Side-chain swaps in an antibody Fv against the NrdR ATP-cone domain

The target was the ATP-cone domain of the transcriptional repressor NrdR from Streptococcus pneumoniae.

Target sequence, whose residues appear below without a chain label: LVVVKKDGTREQFSRDKIFNGIIRSAQKRPVSSDEINMVVNRIEQKLRGRNENEIQSEDIGSLVMEELAELDEITYVRFASVYRSFKDVSE

Starting Fv, with heavy (HC) and light (LC) chains each numbered sequentially: VH: QVQLQQSGPRLVRPSQTLSLTCAISGDSISSSWVAWSWIRQSPSRGLEWLGRTLVHVGVYNYYAVSVKSRITVNPDTSRNQFTLQLNSVTPEDTALYYCARGLFPDSGSSYFDYWGQGTLVTVSS VL: QSALTQPASVSGSPGQSITISCTGTSSDIGGYNYVSWYQQHPDKAPKVLLYDDSKRPSGVSSRFSGSKSGNTASLTISGLQAEDQADYHCSSLSGRNLDVFGGGTKLTVL

Predicted complex (target, then binder):
């Protein structure tokens, strides 16, 4: 499963990258690593269920925000603000 | 500088839908770090948060359990406003209704820094 | 959706200090969520006094202070003045996505 970033570069799908991005936004929030792992699992399952070899990084970001808005509003706000900044694609 | 201006009918009959509008000036409904809430106040219940809309990258709504089955909060980004719809009202929904901006400070909490002027809505025959 | 408990009324004389309590649960005040406090004069919308348990927005007098211990937050008003006569409300997130208010406290300045 290959991720196509906004600048056109390609990289392999990474669970750890998604997990670490969420952890940064969940600081000081009652969101466990187990809950974050379950979020990452659901995102991966949704992406792999599309039967596509390549996915857009924006699709990952959108799925993460959808999951976080239900999980913890403050974590969502922090993640969405960072995601909109564009500088945080690599975080 | 931020102002919230409320409008809507002040008398609603039981079983009908209560509809209010909150127009925003001095800020954008889609600003980062804010959410837009409806709060009501009555002598018997005090202040009661009803729900909010969070308009950022996506639109997400959160509703108090007590009204969740009857409430909708809709943002309108083109008019820079948001609405409350509360279905199937009873006299217990008689209250002073406020809209408010919720600000998320760096600590990850929220508080209501700007409030509308209030609209007293009476539900009666 | 736990309600926050406040005393119905408190009173004090000018120059005194008074404290208003706000008690919740481990899912709101006692957890990871912070308390905010609002002052409301008759026929006016509430105005924020404190957020994040103890922080004052710009323009709020240092006579207003806040603290929290366990499931209970406290608003203290020192050097009580006549204009402090108002209703006071506490608020917190409850759990992760909801807000709750206390029942409100009427402060009378004697």
């Amino acid at each position: 499963l290959v991720v196509v970033k906004k600048d056109g570069t390609r990289e392999q799908f990474s669970r750890d990258k998604i997990f670490n991005g969420i952890i940064r936004s969940a600081q000081k929030r009652p969101v466990s690593s187990d809950e974050i792992n379950m979020v990452v699992n659901r995102i991966e399952q949704k992406l792999r269920g599309r039967n596509e070899n390549e996915i857009q990084s924006e699709d990952i970001g959108s799925l993460v925000m959808e999951e976080l808005a239900e999980l913890d509003e403050i974590t969502y706000v922090r993640f969405a603000s960072v995601y909109r900044s564009f500088k945080d694609v690599s975080e | 500088q931020v102002q919230l201006q409320q409008s809507g009918p002040r008398l609603v009959r039981p079983s009908q839908t209560l509809s209010l509008t909150c127009a925003i000036s001095g800020d954008s409904i889609s600003s980062s770090w804010v959410a837009w809430s409806w709060i009501r106040q009555s002598p018997s219940r005090g202040l009661e948060w009803l729900g909010r809309t969070l308009v950022h990258v996506g639109v997400y709504n959160y509703y108090a359990v007590s009204v969740k089955s009857r409430i909708t909060v809709n943002p309108d980004t083109s008019r820079n406003q948001f609405t409350l719809q509360l279905n199937s009202v009873t006299p217990e929904d008689t209250a002073l209704y406020y809209c408010a901006r919720g600000l998320f400070p760096d600590s990850g909490s929220s508080y209501f820094d700007y409030w509308g002027q209030g609209t007293l809505v009476t539900v009666s025959s | 959706q736990s309600a926050l408990t406040q005393p119905a009324s408190v009173s004090g004389s000018p120059g005194q200090s008074i404290t208003i309590s706000c008690t919740g649960t481990s899912s709101d005040i006692g957890g990871y969520n912070y308390v905010s406090w609002y002052q409301q004069h008759p026929d006016k919308a509430p105005k924020v006094l404190l957020y994040d348990d103890s922080k004052r927005p710009s323009g709020v007098s240092s006579r207003f202070s806040g603290s929290k211990s366990g499931n209970t937050a406290s608003l203290t008003i020192s050097g009580l003045q006549a204009e402090d006569q108002a209703d006071y409300h506490c608020s917190s997130l409850s759990g992760r996505n909801l807000d709750v208010f206390g029942g409100g406290t009427k402060l009378t300045v004697l």

All structures and outcomes here were computed rather than measured, and real binding may differ.

1. HC His56 to Phe replaced a CDR-H2 ring that lay against Ala80, Ser81 and Arg84 and hydrogen-bonded to Arg84. The predicted outcome was a gain of affinity, and the variant became the parent for further swaps. The phenylalanine touched Ala80 and bonded to Arg84 through its backbone. A nonpolar ring may have suited the helix surface around Ala80 better.

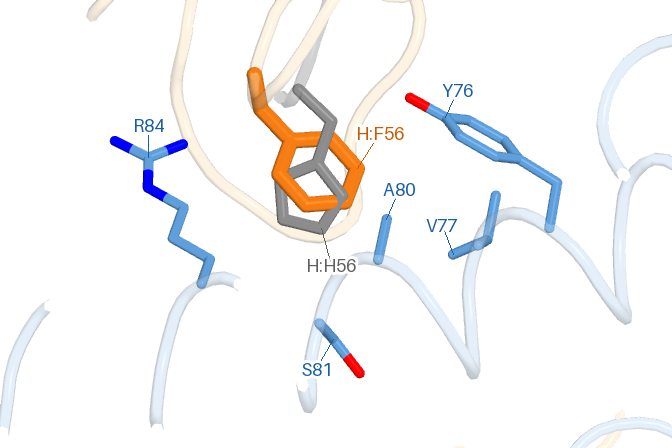
HC His56 (gray) to Phe (orange), with target residues Tyr76, Val77, Ala80, Ser81 and Arg84 (blue). Dashes in these pictures mark polar contacts in a single prediction; only those that persist from model to model count as bonds in the text.

2. HC Asp106 to Pro changed a CDR-H3 residue that only grazed Arg78. Predicted binding remained comparable, and the parent was kept. The proline backbone hydrogen-bonded to Arg78, but contacts elsewhere were both gained and lost, perhaps cancelling out.

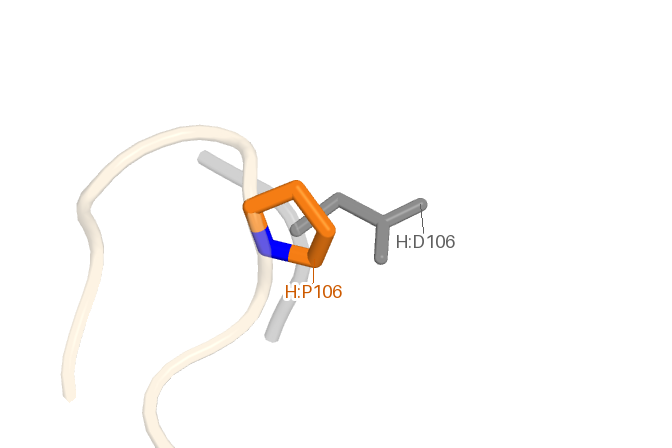
HC Asp106 to Pro, with no target residue near enough to show.

3. HC Phe104 to Tyr added a hydroxyl to a CDR-H3 ring resting on Glu73 and Val77. In silico, affinity was on par with the parent, which stayed. The tyrosine kept both contacts, reached Ile74 and hydrogen-bonded to Glu73. That bond may only have repaid the cost of displacing water.

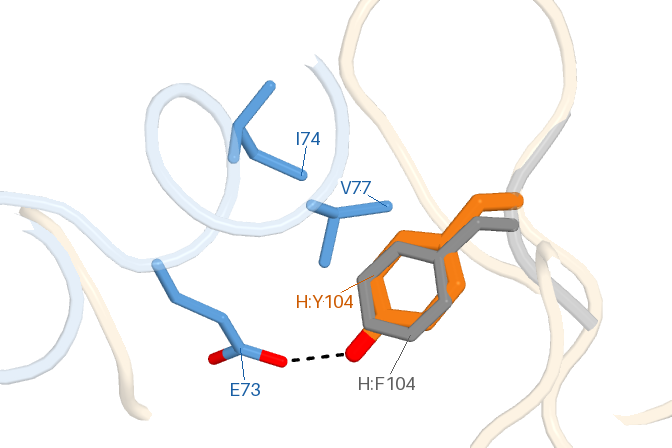
HC Phe104 to Tyr, beside Glu73, Ile74 and Val77.

4. HC Trp33 to Asn, HC Phe104 to Tyr and LC Arg96 to His came together. The CDR-H1 tryptophan had touched Val77 and Ser81, and the phenylalanine Glu73 and Val77. The CDR-L3 arginine had contacted Pro30, Asp72 and Glu73 and formed a salt bridge with Glu35. Modelled binding was worse than the parent's, and the swaps were dropped. The asparagine hydrogen-bonded to Ser81 and the tyrosine to Glu73, but the histidine found no lasting partner. Since the tyrosine alone had been neutral, losing the arginine, the tryptophan or both was probably responsible.

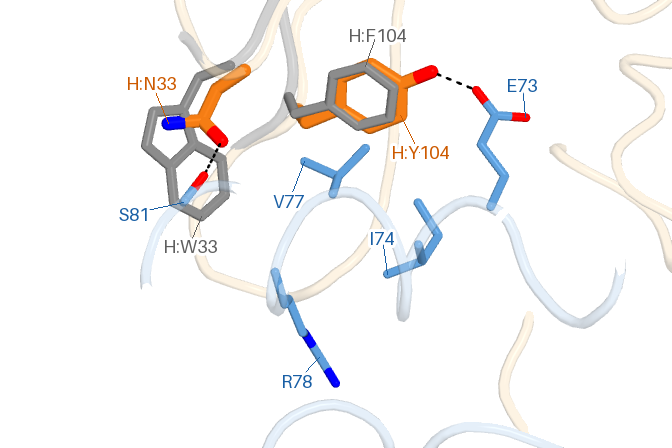
HC Phe104 to Tyr and HC Trp33 to Asn, near Glu73, Val77 and Ser81.

5. HC Trp33 to Tyr, HC Val57 to Ile and LC Leu93 to His replaced residues touching, respectively, Val77 and Ser81; Met65, Ala80 and Tyr83; and Ile74. The binder was predicted to hold the target just as firmly, so the parent stood. The tyrosine hydrogen-bonded to Ser81 but left Val77, the isoleucine added Arg84, and the histidine bonded to Glu73. The new bonds may have balanced the lost packing.

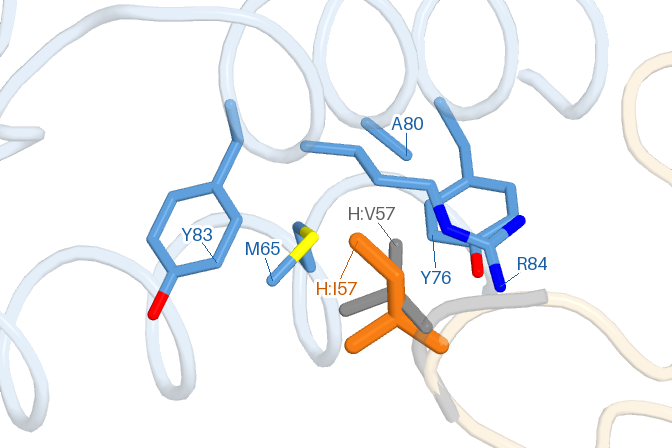
HC Val57 to Ile, among Met65, Ala80, Tyr83 and Arg84.

6. This round combined HC Gly58 to Ser, HC Tyr60 to Val and HC Gly102 to Ala. The first glycine had brushed Tyr76, the CDR-H2 tyrosine had covered Glu66, Ala69 and Tyr76, and the second glycine had no stable contact. The computed interaction was preserved, and the parent remained. The valine still met Ala69 and Tyr76, while the serine and alanine added no contacts, suggesting that the large ring was dispensable.

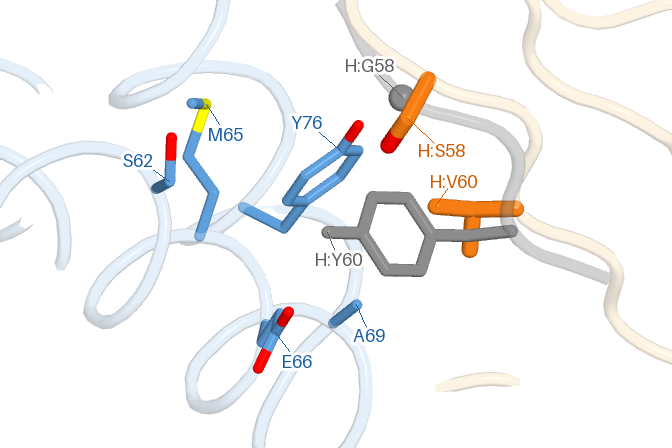
HC Tyr60 to Val and HC Gly58 to Ser, near Glu66, Ala69 and Tyr76.

7. LC Tyr32 to Ser removed a CDR-L1 ring lying along the target loop of Lys28, Arg29 and Pro30. The prediction was a loss of affinity, and the swap was discarded. The serine merely skimmed Arg29, and the backbone hydrogen bond to it was gone. The side chain was probably too short to cover this loop.

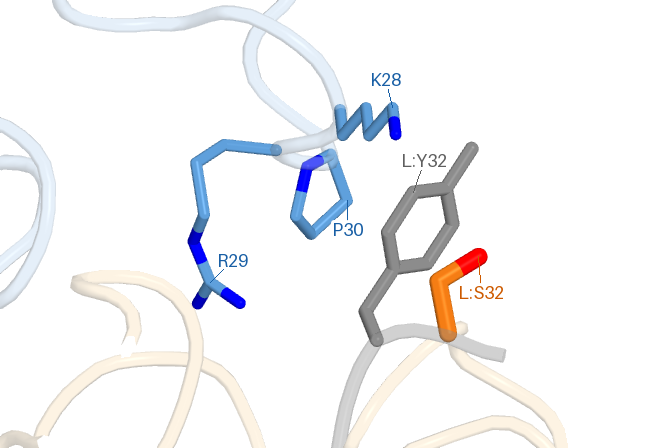
LC Tyr32 to Ser, beside Lys28, Arg29 and Pro30.

8. HC Tyr60 to Val was joined by HC Ser107 to Glu and LC Leu93 to Lys. The tyrosine had touched Glu66, Ala69 and Tyr76, the serine backbone had bonded to Arg78, and the CDR-L3 leucine had rested on Ile74. Predicted binding improved, making this the new parent. The valine kept Ala69 and Tyr76, the glutamate hardly reached Arg78, and the lysine kept Ile74 while forming a salt bridge with Glu73. Lysine's nonpolar stem and charged tip plausibly suited that pair, although no swap was tested alone.

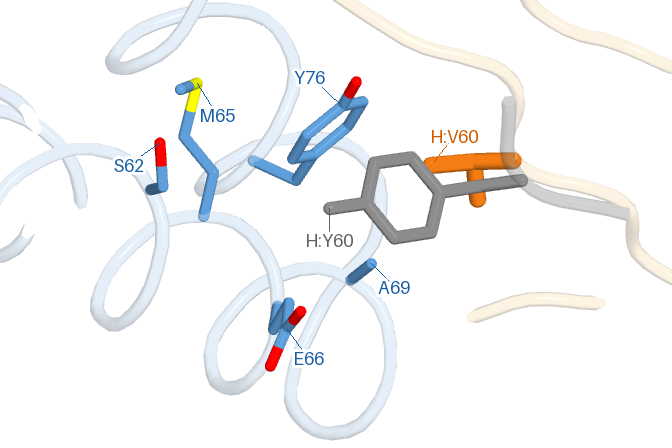
HC Tyr60 to Val, near Met65, Glu66, Ala69 and Tyr76.

9. HC Trp33 to Arg, HC Phe56 to His and HC Phe104 to Tyr changed three rings around Val77. They had also contacted, in order, Arg78 and Ser81; Ala80 and Arg84; and Glu73. In silico, affinity declined slightly, and the parent was retained. The arginine lay on Val77 and Ser81 with its charge near Arg78, the histidine kept only Val77, and the tyrosine bonded to Glu73. Charge repulsion or the reversal of round 1 could explain the decline.

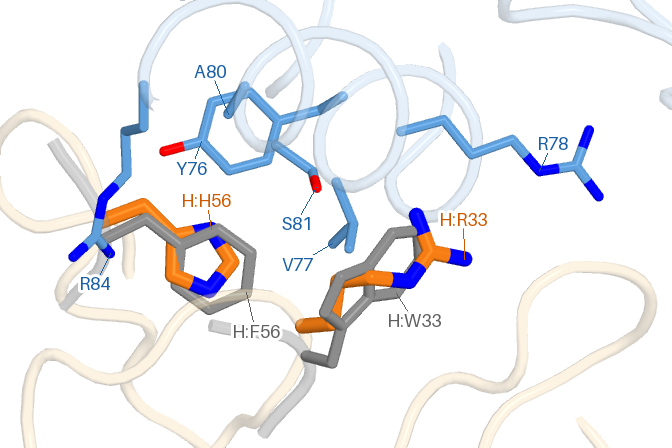
HC Phe56 to His and HC Trp33 to Arg, near Val77, Arg78, Ala80 and Ser81.

10. HC Trp33 to Phe shrank the ring covering Val77, Arg78 and Ser81. Expected binding was on par with that of the parent, which was kept. The phenylalanine lost only Arg78, suggesting that a single ring on Val77 and Ser81 sufficed here.

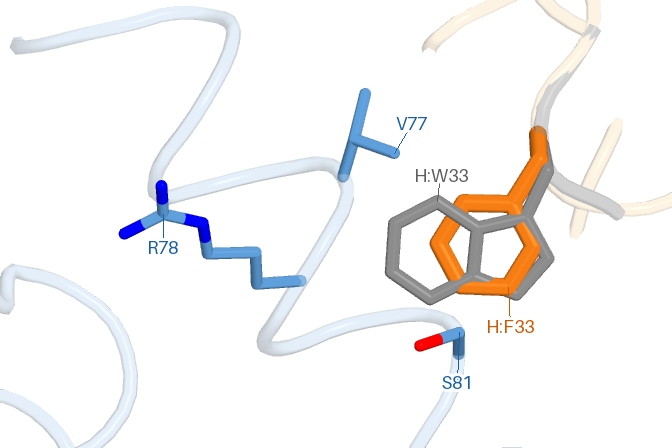
HC Trp33 to Phe, beside Val77, Arg78 and Ser81.

11. HC Phe104 to Tyr, HC Pro105 to Thr and HC Asp106 to Pro rewrote part of CDR-H3. The phenylalanine had touched Glu73 and Val77, the proline nothing consistently, and the aspartate Arg78 only faintly. The modelled binder held the target slightly more firmly and became the parent. Hydrogen bonds linked the tyrosine to Glu73, the new proline's backbone to Arg78, and the HC Gly108 backbone to Arg29. The threonine made no stable contact and the other swaps had been neutral singly, so a joint change in loop shape may have helped.

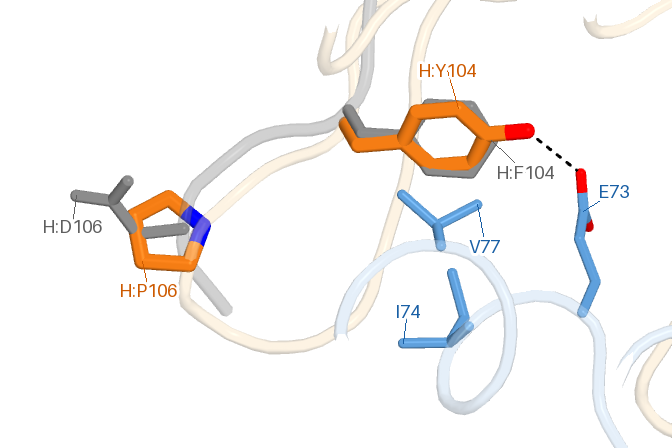
HC Phe104 to Tyr and HC Asp106 to Pro, with Glu73, Ile74 and Val77.

12. HC Val57 to Met, HC Pro106 to Gln and LC Arg96 to Phe replaced residues contacting, respectively, Met65 and Tyr83; Arg78; and Pro30, Glu35, Leu71 and Asp72. The predicted interaction was weakened, and the parent stayed. The methionine added Ala80 and Arg84, but the glutamine lost the bond to Arg78 and the phenylalanine had no steady partner. Losing the arginine's salt bridge and hydrogen bonds was a likely cause, though not an isolated one.

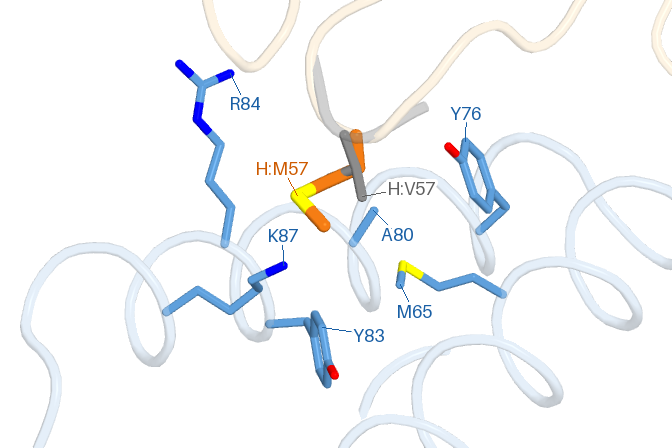
HC Val57 to Met, among Met65, Ala80, Tyr83 and Arg84.

13. HC Ser32 to Ala accompanied HC Trp33 to Phe and HC Val57 to Ile. The serine had grazed Arg84, the tryptophan had covered Val77, Arg78 and Ser81, and the valine Met65 and Tyr83. A slight loss of affinity was predicted, and none was adopted. The alanine still grazed Arg84, the isoleucine reached it, and the phenylalanine left Arg78. HC Phe56 also lost its backbone bond to Arg84, so small costs may have accumulated.

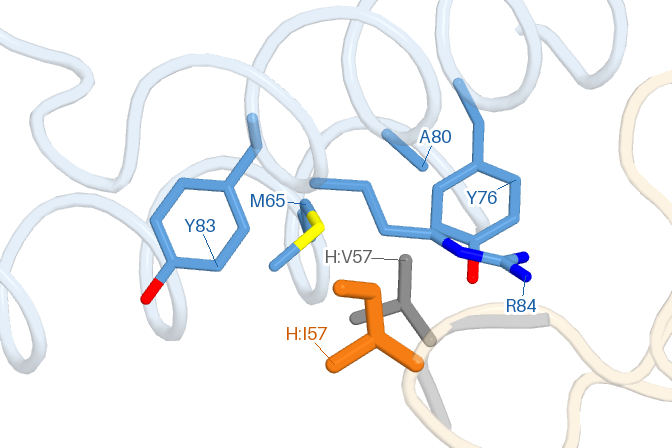
HC Val57 to Ile, near Met65, Tyr83 and Arg84.

14. HC Tyr104 to Arg, HC Gly108 to Glu and LC Asn33 to Asp introduced three charges. The tyrosine had contacted Glu73, Ile74 and Val77, the glycine backbone had bonded to Arg29, and the asparagine had brushed Arg29. Computed binding deteriorated, leaving the parent in place. Yet each formed salt bridges: the arginine with Glu73, the glutamate with Arg29 and Arg78, and the aspartate with Arg29. These perhaps could not repay the desolvation of the charges and the ring's lost packing on Ile74 and Val77.

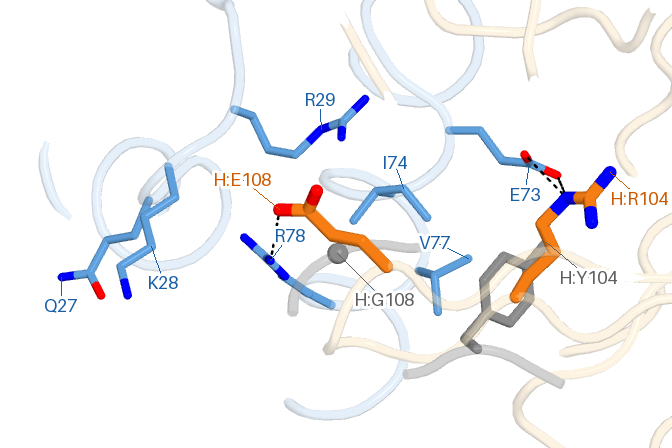
HC Gly108 to Glu and HC Tyr104 to Arg, near Arg29, Glu73, Val77 and Arg78.

15. HC Val60 to Tyr, LC Lys93 to Leu and LC Arg96 to Lys replaced residues touching, respectively, Ala69 and Tyr76; Glu73 and Ile74; and Pro30, Glu35, Leu71 and Asp72. In silico, affinity declined relative to the parent, which was retained. The tyrosine regained Glu66, the leucine kept only Ile74, and the new lysine scarcely reached Glu35. Charge alone apparently could not reproduce arginine's contacts, although partly undoing round 8 may also have mattered.

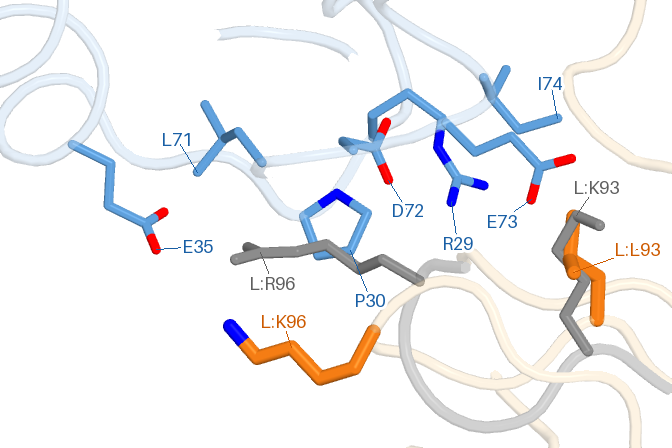
LC Arg96 to Lys and LC Lys93 to Leu, near Pro30, Glu35, Glu73 and Ile74.

16. HC Tyr104 to Phe came with LC Lys93 to Gln and LC Ser94 to Val. The tyrosine had touched Glu73, Ile74 and Val77, the lysine Glu73 and Ile74, and the serine nothing consistently. Predicted binding matched that of the parent, which stood. The phenylalanine kept the packing, the glutamine hydrogen-bonded to Glu73, and the valine found no partner. A neutral donor to Glu73 thus seemed adequate in this combination.

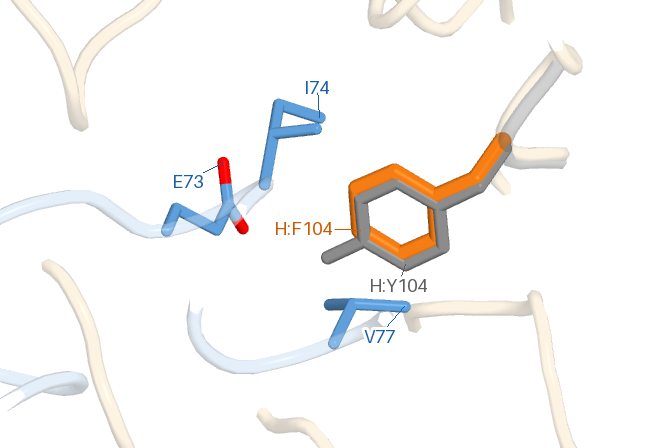
HC Tyr104 to Phe, beside Glu73, Ile74 and Val77.

The best design was the parent from round 11, predicted to bind far better than the start. It carried HC Phe56, HC Val60, HC Tyr104, HC Thr105, HC Pro106, HC Glu107 and LC Lys93.

Final sequence: VH: QVQLQQSGPRLVRPSQTLSLTCAISGDSISSSWVAWSWIRQSPSRGLEWLGRTLVFVGVVNYYAVSVKSRITVNPDTSRNQFTLQLNSVTPEDTALYYCARGLYTPEGSSYFDYWGQGTLVTVSS VL: QSALTQPASVSGSPGQSITISCTGTSSDIGGYNYVSWYQQHPDKAPKVLLYDDSKRPSGVSSRFSGSKSGNTASLTISGLQAEDQADYHCSSKSGRNLDVFGGGTKLTVL

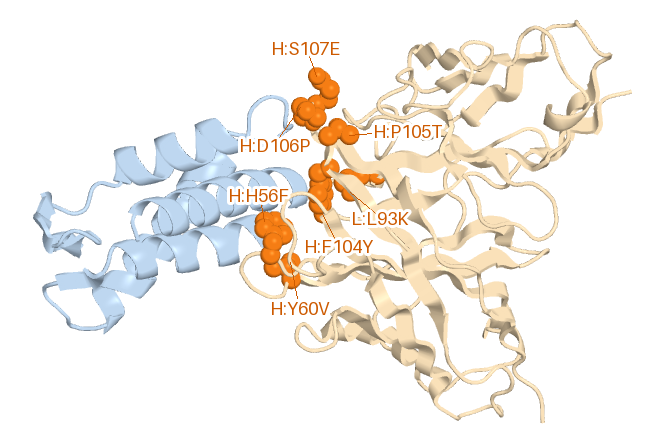
The final complex, with the target pale blue, the binder pale orange and the changed side chains as orange spheres.

On the target's helical surface from Met65 to Arg84, the predictions favored largely nonpolar cover: phenylalanine at HC 56, and aromatic rings at HC 33 and HC 104 around Val77. Valine was enough at HC 57 and HC 60. Acidic Glu73 was paired with HC Arg52 and LC Lys93, and glutamine was tolerated at the latter position. At the target's loops, the predictions favored LC Tyr32 against Pro30, and LC Arg96 bridging to Glu35 while bonding to the backbone of Pro30 and Leu71.

Every variant lacking LC Arg96 was predicted to bind worse, though each carried other swaps too. The predictions also disfavored trimming LC Tyr32 to serine, and combinations that traded the rings on Val77 for charged side chains, even when new salt bridges formed.